# A nanobody against a bacterial DNA polymerase: the interface, swap by swap

Target, a DNA-directed DNA polymerase from Pseudomonadota (possibly a single domain of it): MRYVVLDTETTGLNVDDGHRVIEIGCVEIENRSLTGREYHQKINPVREVDKGAEEIHGMNAAQLKIYPKFEGIVEEFIEFIEGATLIIHNAEFDKGFLDAELTRAGKCELNEICNKIIDSLKLARELHPMKKASLDALCIRGRY

Starting binder, a nanobody of 112 residues: EVQLVESGGGLVQAGGSLRLSCVASGIDLENSRMAWYRQPPGNERDWVATITPRTTNYADSVKGRFTVSRDNAKNTLYLQMNSLEPEDTATYYCWDLNEEIWGQGTLVTVSS

In silico complex, binder last:
Amino acid sequence: MRYVVLDTETTGLNVDDGHRVIEIGCVEIENRSLTGREYHQKINPVREVDKGAEEIHGMNAAQLKIYPKFEGIVEEFIEFIEGATLIIHNAEFDKGFLDAELTRAGKCELNEICNKIIDSLKLARELHPMKKASLDALCIRGRY
Amino acid sequence: EVQLVESGGGLVQAGGSLRLSCVASGIDLENSRMAWYRQPPGNERDWVATITPRTTNYADSVKGRFTVSRDNAKNTLYLQMNSLEPEDTATYYCWDLNEEIWGQGTLVTVSS
């Protein structure tokens, strides 16, 4: 079974406020080991980046302007994740952003492209319920 | 060092065709991730097409009229432009997504 570990950075926290994806990172896993196949792309969001987000990931609108817009790389992204089981930390966040970008580009949503999505944070909480509070404290890292 | 040199631009009548070339040196275009952009007079650069080893993707404004391809033996990226319109007038650039390098550009002028 093919797994893809996926993470994003964004212009801010709330997709409903018009925030956009600025970076996608994907790493392929097969037969319980890294295959060496990766996808990494910075994306021009065509908007400003919130200061809070910039403080976390170090990127601003001027730096991102030279990169492709999402529609310019969407086919490559879909090809990389198609049919894979995605592993995403706190998956609701990244899925919401990626679904919005896919929809803007006239594509299907994430669940129609990949096999399924595993939330690695949710899975960790199910395996270690006695440490639930400490896992909650860790989950806000890397949300931009 | 890595260089990209565009050529093939010129003056063409509306409805005509033109093929642009982007010759790469310092990198191997086989397995590369490349794009074409254009900058209309007085405007910002705009995405036209992307080609990767497995995918090709086009802006809605050029779908069905433009075709991107590569010749690995010549280390050259092509943009075939058919059914040209005056709105296609721009300086065209190739772009290497991984090296983040632009070429110098080639001017295409489409007259009505």
């Amino acid at each position: 079974m093919r797994y893809v570990v996926l993470d994003t950075e964004t212009t801010g926290l709330n997709v409903d406020d018009g925030h956009r994806v600025i970076e996608i990172g994907c790493v392929e896993i097969e037969n319980r080991s890294l295959t060496g196949r990766e996808y990494h792309q910075k994306i021009n969001p065509v908007r400003e980046v919130d200061k809070g987000a910039e403080e976390i990931h170090g990127m601003n609108a001027a730096q991102l302007k030279i990169y492709p817009k999402f529609e310019g790389i969407v086919e490559e992204f879909i090809e990389f994740i198609e049919g894979a089981t995605l592993i995403i930390h706190n998956a609701e966040f990244d899925k919401g952003f990626l679904d919005a970008e896919l929809t803007r580009a006239g594509k299907c949503e994430l669940n129609e492209i990949c096999n399924k999505i595993i939330d690695s944070l949710k899975l960790a909480r199910e395996l270690h319920p006695m440490k639930k509070a400490s896992l909650d404290a860790l989950c806000i890292r890397g949300r931009y | 060092e890595v260089q990209l040199v565009e050529s093939g631009g010129g003056l063409v009548q509306a409805g005509g065709s033109l093929r642009l070339s982007c010759v790469a040196s310092g990198i191997d275009l086989e397995n590369s991730r490349m794009a074409w952009y254009r900058q209309p007079p007085g405007n910002e650069r705009d995405w036209v097409a992307t080609i990767t080893p497995r995918t090709t993707n086009y802006a809605d404004s050029v779908k069905g009229r433009f075709t991107v391809s590569r010749d690995n033996a010549k280390n050259t990226l092509y943009l075939q432009m058919n059914s040209l319109e005056p709105e296609d007038t721009a300086t065209y650039y190739c772009w290497d997504l991984n090296e983040e390098i632009w070429g110098q550009g080639t001017l295409v002028t489409v007259s009505s």

## The surface and the starting contacts

Residues are numbered sequentially along each chain as shown, so the nanobody numbers do not follow an antibody scheme. Every structure and every binding outcome described here was produced by a structure prediction model; none was measured.

The target site combines three elements. One is a strand carrying Tyr39, His40 and Gln41, with Arg37 in the loop beside it. The second is a loop running through Ile66, Tyr67, Pro68 and Lys69. The third is helical and strongly acidic, with Glu71, Glu75, Glu76 and Glu79 near Gly72 and Ile73. The site therefore offers negative charge on the helix, some positive charge at Arg37, Lys65 and Lys69, and a less polar patch around Ile66 and Pro68.

The starting nanobody meets this surface mainly through CDR2. Its Thr50 and Asn57 hydrogen-bond to the target backbone at Gly72 and Glu71, Thr52 and Thr55 lie against the helix glutamates, and Arg54 forms a salt bridge with Glu79. From CDR1, Arg33 pairs with target Glu76 and hydrogen-bonds to Gln41. From CDR3, Leu97 touches Pro68 and Glu100 hydrogen-bonds to Tyr67. Two framework residues also take part: Glu44 pairs with Lys65, and Trp47 rests on Glu71 and Gly72.

## The CDR2 edge and the Gln41–Glu76 corner

The first step is N57S, near the end of CDR2. In the parent, the Asn57 side chain hydrogen-bonds to the backbone of target Glu71 and lies against Glu75. Predicted affinity increases, and the swap is carried forward. Ser57 keeps the contact with Glu75 but loses the hydrogen bond, so the contacts alone do not explain the gain. A smaller side chain may simply sit more easily at this close approach.

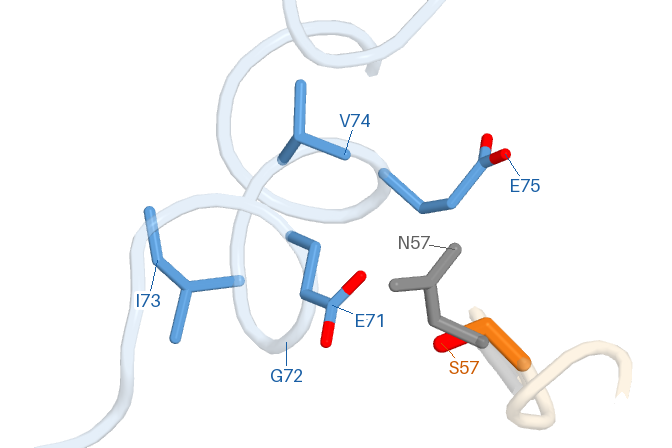
Close-up of N57S, with the old side chain in gray, the new one in orange and target residues Glu71, Gly72, Ile73, Val74 and Glu75 in blue. The close-ups each come from a single predicted structure, whose polar contacts are dashed; the text counts only contacts that most of the models share.

The second step, R33I, turns to CDR1. Arg33 forms a salt bridge with target Glu76, lies along it, and hydrogen-bonds to Gln41. The swap is predicted to be severely damaging, and the parent stands. The model offers no reliable placement for the variant, so any contacts of Ile33 are unknown. A likely reason is that isoleucine, uncharged and nonpolar, can neither pair with Glu76 nor hydrogen-bond to Gln41.

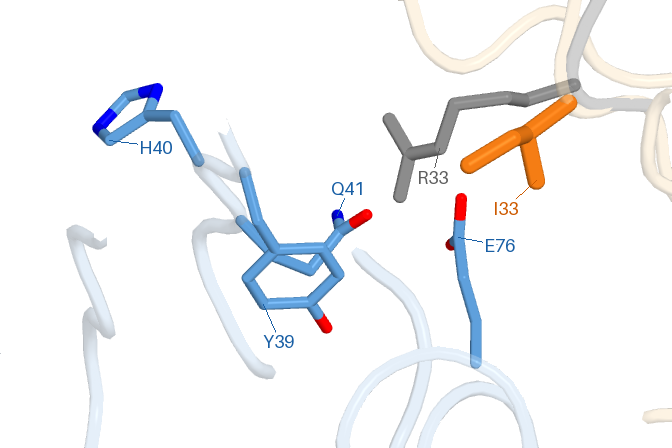
Close-up of R33I, with the variant laid onto the earlier design's pose, beside target residues Tyr39, His40, Gln41 and Glu76.

## Position 50, facing Gly72

The next step is T50V, at the start of CDR2. The Thr50 side chain hydrogen-bonds to the backbone of target Gly72, and valine, though similar in size, cannot do the same. The variant scores above the parent and replaces it. Val50 now rests against Gly72. Around it, binder Tyr37 gains a hydrogen bond to the backbone of Ile66, Asp46 a salt bridge with Lys69, and Trp47 a contact with Lys69, while Ser57 loses its touch on Glu75. The inference is that a nonpolar side chain suits this spot better than a polar one.

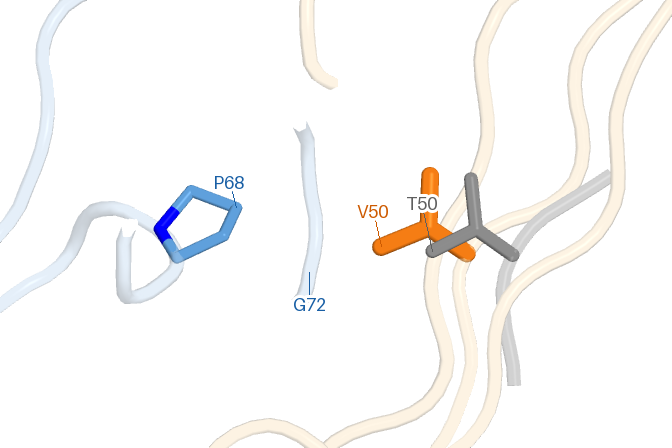
Close-up of T50V beside target residues Pro68 and Gly72.

## The CDR2 tip along the acidic helix

Three swaps now arrive together: T52Q + R54F + T55L. In the parent, Thr52 touches target Glu76, Thr55 lies across Glu75, Glu76 and Glu79, and Arg54 forms a salt bridge with Glu79 while sitting near the like-charged Arg37. Predicted binding is far weaker, and the parent is kept. No dependable pose emerges for the variant. The loss of positive charge opposite Glu79 may contribute, but the three effects cannot be separated.

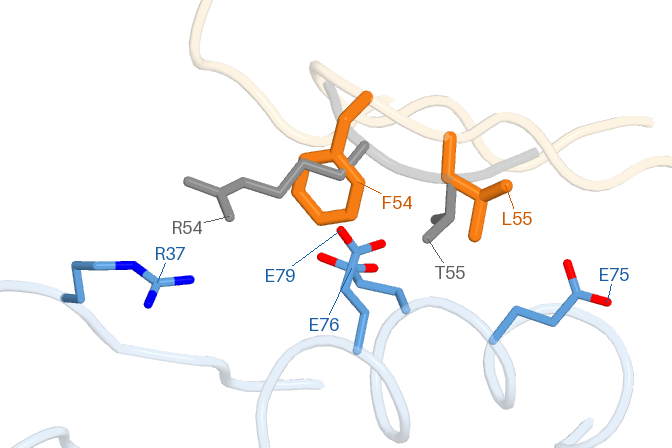
Close-up of R54F and T55L beside target residues Arg37, Glu75, Glu76 and Glu79.

R54K then tests the same tip alone, replacing one positive side chain with another. Arg54 still has its salt bridge with target Glu79 and its uneasy closeness to Arg37. Predicted affinity is essentially unchanged, and the parent stays as it was. Lys54 reproduces both features, which suggests that positive charge matters here more than the exact shape of the group carrying it.

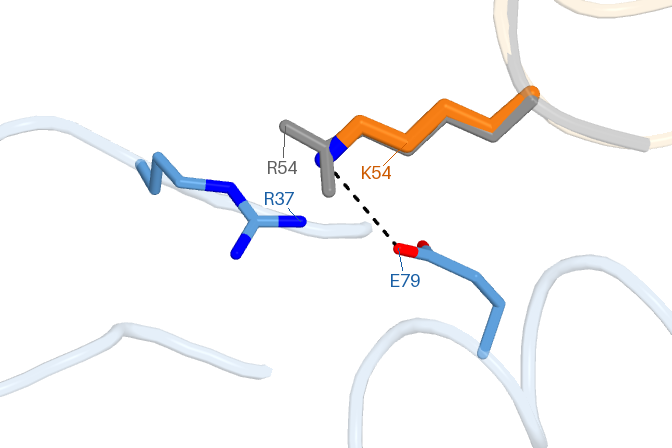
Close-up of R54K beside target residues Arg37 and Glu79.

The following step joins T52N + T56L + L97G. Thr52 lies against target Glu76, Thr56 makes only a light contact with Glu75, and Leu97, in CDR3, lightly touches Gln41 and Pro68. This variant scores far below the parent and is dropped. Its placement is too uncertain to show what replaced those contacts. Glycine has no side chain to offer Pro68, which may be part of the cost, though the blame cannot be assigned among the three.

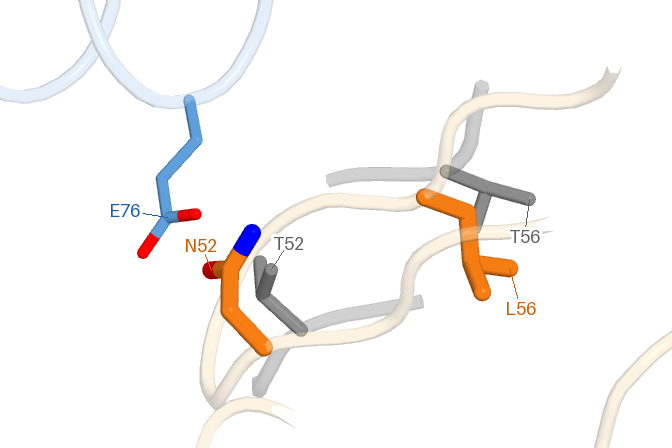
Close-up of T52N and T56L beside target residue Glu76.

Next comes R33N + T52Q + S57P, spanning CDR1 and CDR2. Arg33 holds its salt bridge with target Glu76 and its hydrogen bond to Gln41, Thr52 also touches Glu76, and Ser57 sits against Gly72. The combination is predicted to be highly damaging, so the parent remains. Again the model settles on no clear arrangement. Asparagine is polar but uncharged, so the lost salt bridge is a plausible contributor, in keeping with R33I; the shares of the other two swaps stay unknown.

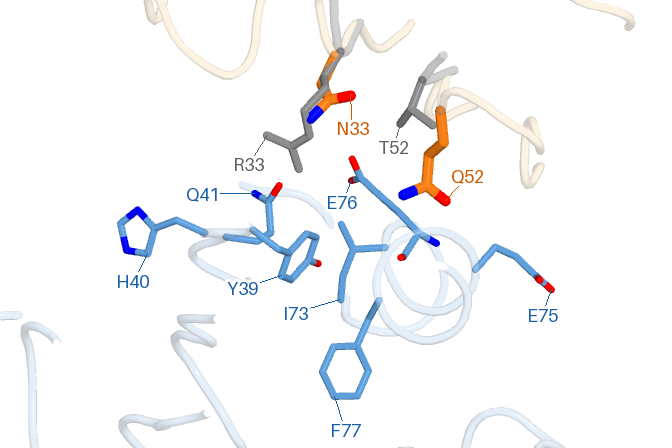
Close-up of R33N and T52Q, with the variant laid onto the earlier design's pose, beside target residues Tyr39, His40, Gln41, Ile73, Glu75, Glu76 and Phe77.

## The CDR2 tip together with CDR3

R54K returns here in company, as R54K + L97M + E99K. Arg54 pairs with target Glu79, Leu97 makes slight contact with Gln41 and Pro68, and Glu99 has no steady contact with the target. Predicted binding is stronger, and all three swaps are carried forward. Lys54 keeps the salt bridge, Met97 lies more firmly against Pro68, and binder Trp47 reaches Pro68 as well; Lys99 still has no steady partner. Since R54K alone made no clear difference, the gain probably involves L97M, E99K or the combination, but no variant separates them.

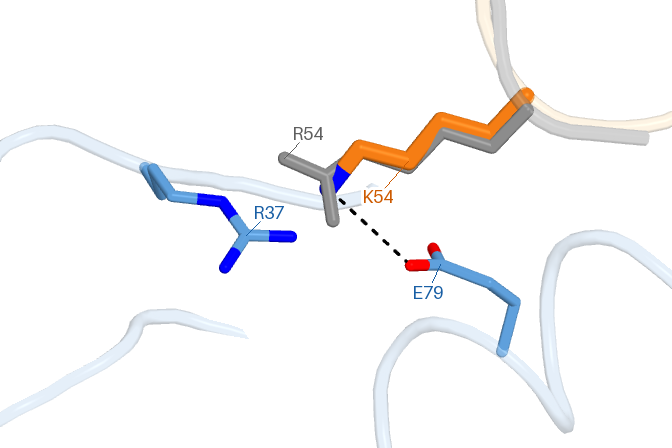
Close-up of R54K beside target residues Arg37 and Glu79.

## Position 50 and its neighbours by Pro68

The next step, V50T + S57D + M97L, restores two earlier residues and puts a new one at 57. In the parent, Val50 now rests on target Pro68, as does Met97, and Ser57 sits against Gly72. Predicted affinity falls sharply, and the parent holds. Thr50 regains the hydrogen bond to the Gly72 backbone and Leu97 still touches Pro68, but Trp47 loses Pro68 and Lys69, and Tyr37 loses its contact with Ile66. Asp57 comes close to Glu75, where like charges should repel, though this is only one of three changes.

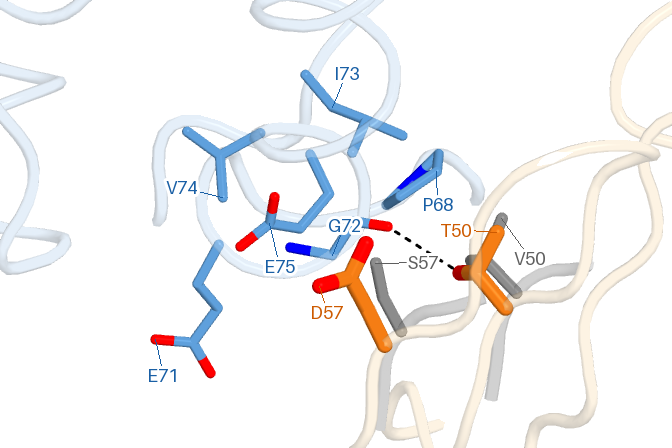
Close-up of S57D and V50T beside target residues Pro68, Glu71, Gly72, Ile73, Val74 and Glu75.

V50T follows on its own, exchanging the contact between Val50 and target Pro68 for whatever threonine can make. Alone, it is still predicted to be strongly damaging, and it is not adopted. Thr50 hydrogen-bonds to the Gly72 backbone, yet Trp47 loses Pro68 and Lys69, and Asp46 loses its salt bridge with Lys69. The inference is that one hydrogen bond does not repay the loss of a nonpolar side chain here.

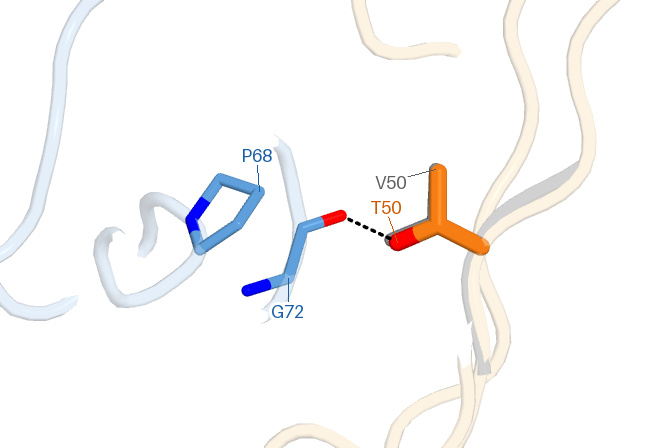
Close-up of V50T beside target residues Pro68 and Gly72.

V50S puts a smaller polar residue at the same place, again giving up valine's contact with target Pro68. The variant scores far below the parent, which is retained. Ser50 also hydrogen-bonds to the Gly72 backbone, while Trp47 lets go of Lys69 and Met97 of Pro68. Serine is both smaller and more polar than valine, so it probably covers the nonpolar patch poorly.

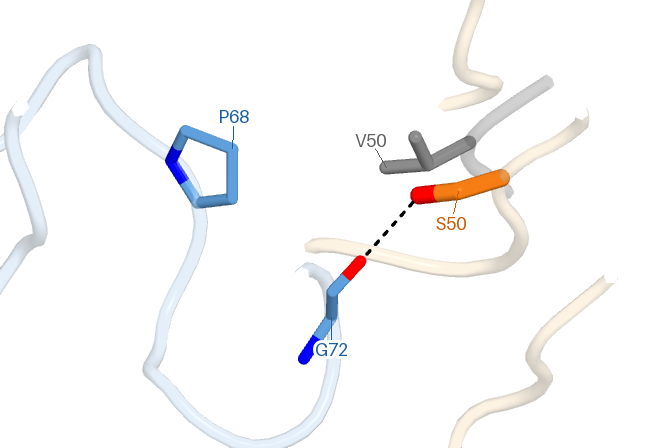
Close-up of V50S beside target residues Pro68 and Gly72.

## From Gly72 across to Tyr67

S57F replaces a small side chain with a large aromatic one where Ser57 rests against target Gly72. Predicted binding is much weaker, and the parent stays. The variant has no pose firm enough to read contacts from. Bulk is the likeliest problem, since phenylalanine needs far more room than serine.

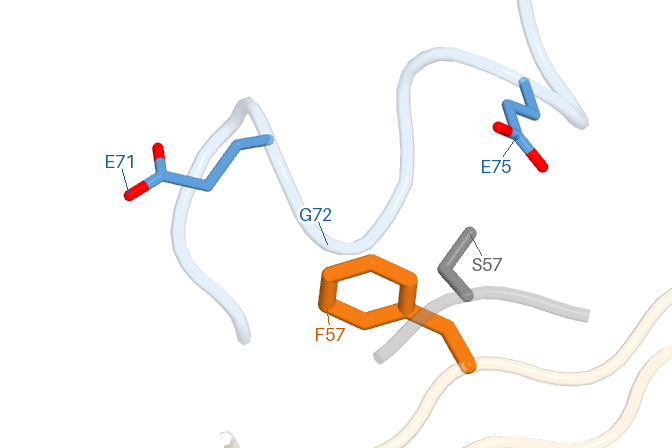
Close-up of S57F beside target residues Glu71, Gly72 and Glu75.

R33L + T56M + E100D touches all three CDRs. Arg33 pairs with target Glu76 and hydrogen-bonds to Gln41, Thr56 only grazes Glu75, and Glu100 hydrogen-bonds to Tyr67 and lies against it. Predicted affinity decreases greatly, and nothing is carried forward. The new contacts cannot be read with any confidence. Leucine cannot replace arginine's charge, which probably accounts for some of the loss; the effects of T56M and E100D remain hidden.

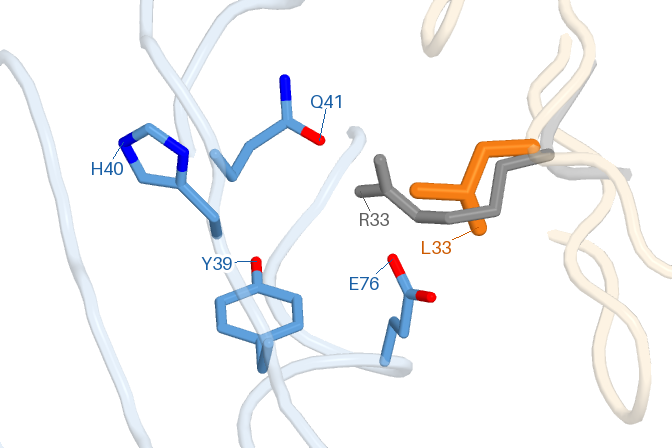
Close-up of R33L, with the variant laid onto the earlier design's pose, beside target residues Tyr39, His40, Gln41 and Glu76.

R33L + V50I + E100L keeps a nonpolar residue at 50 but removes a charge at both 33 and 100. The parent has Arg33 on target Glu76 and Gln41, Val50 on Pro68, and Glu100 on Tyr67. This combination, too, is predicted to be severely damaging, and the parent is unchanged. With no settled pose, the contacts explain little. The missing charge at 33 is again a reasonable suspect, while V50I cannot be judged in this company.

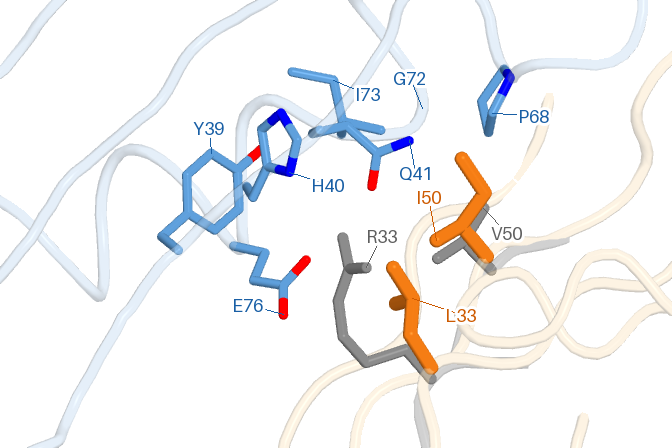
Close-up of R33L and V50I, with the variant laid onto the earlier design's pose, beside target residues Tyr39, His40, Gln41, Pro68, Gly72, Ile73 and Glu76.

S57Y offers position 57 an aromatic ring with a hydroxyl group, in place of the serine beside target Gly72. The variant scores far below the parent and is set aside. Tyr57 does form new contacts, with hydrogen bonds to Glu79 and to the backbone of Glu75 and Glu76. Its neighbours pay for them: Lys54 loses its salt bridge with Glu79, Thr55 its contact with Glu75, and Trp47 its contact with Lys69. The large side chain probably displaces an arrangement that was already favorable.

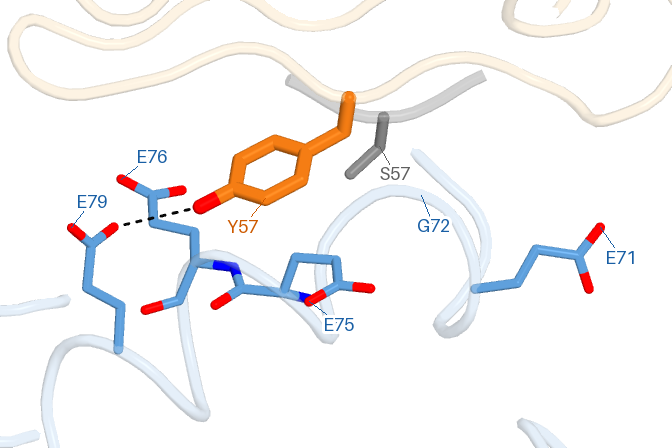
Close-up of S57Y beside target residues Glu71, Gly72, Glu75, Glu76 and Glu79.

The best design overall is the parent formed at R54K + L97M + E99K, which also carries N57S and T50V. Its predicted binding is far stronger than that of the starting nanobody, and its modelled interface is confident, although whether it binds in reality is unknown.

Final design: EVQLVESGGGLVQAGGSLRLSCVASGIDLENSRMAWYRQPPGNERDWVAVITPKTTSYADSVKGRFTVSRDNAKNTLYLQMNSLEPEDTATYYCWDMNKEIWGQGTLVTVSS

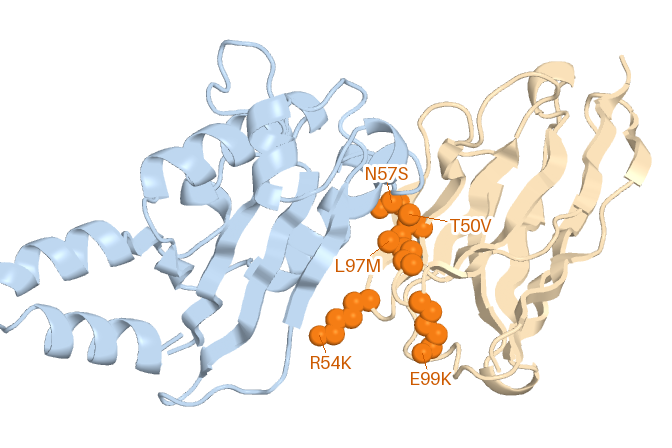
The whole final complex, with the target in pale blue, the binder in pale orange and the side chains that differ from the start as orange spheres.

## What this target wants from a binder

The predictions favor a binder that answers the acidic helix with positive charge and the Pro68 patch with nonpolar side chains. Position 33 calls for arginine, facing Glu76 and Gln41: isoleucine alone is heavily penalized, and asparagine and leucine appear only in failing combinations. Position 54 wants a positive charge opposite Glu79, and arginine and lysine serve about equally well.

Position 50 favors valine. Threonine and serine each gain a hydrogen bond to Gly72 and still score far lower, a reminder that an added hydrogen bond does not guarantee a better interface. Position 57 should stay small: serine is preferred to asparagine, and both phenylalanine and tyrosine are poorly predicted. Proline and aspartate there were seen only alongside other swaps.

Other advice is more tentative. Methionine at 97 suits Pro68 in the best design, but its benefit is not separated from that of Lys99. Thr52, Thr55 and Glu100 make contacts worth keeping, yet their replacements were never tried alone. The framework contacts of Tyr37, Glu44, Asp46 and Trp47 also deserve protection, because several poorly scoring swaps at 50 and 57 disturb some of them. What to avoid, then, is uncharged residues at 33, polar ones at 50 and bulky ones at 57.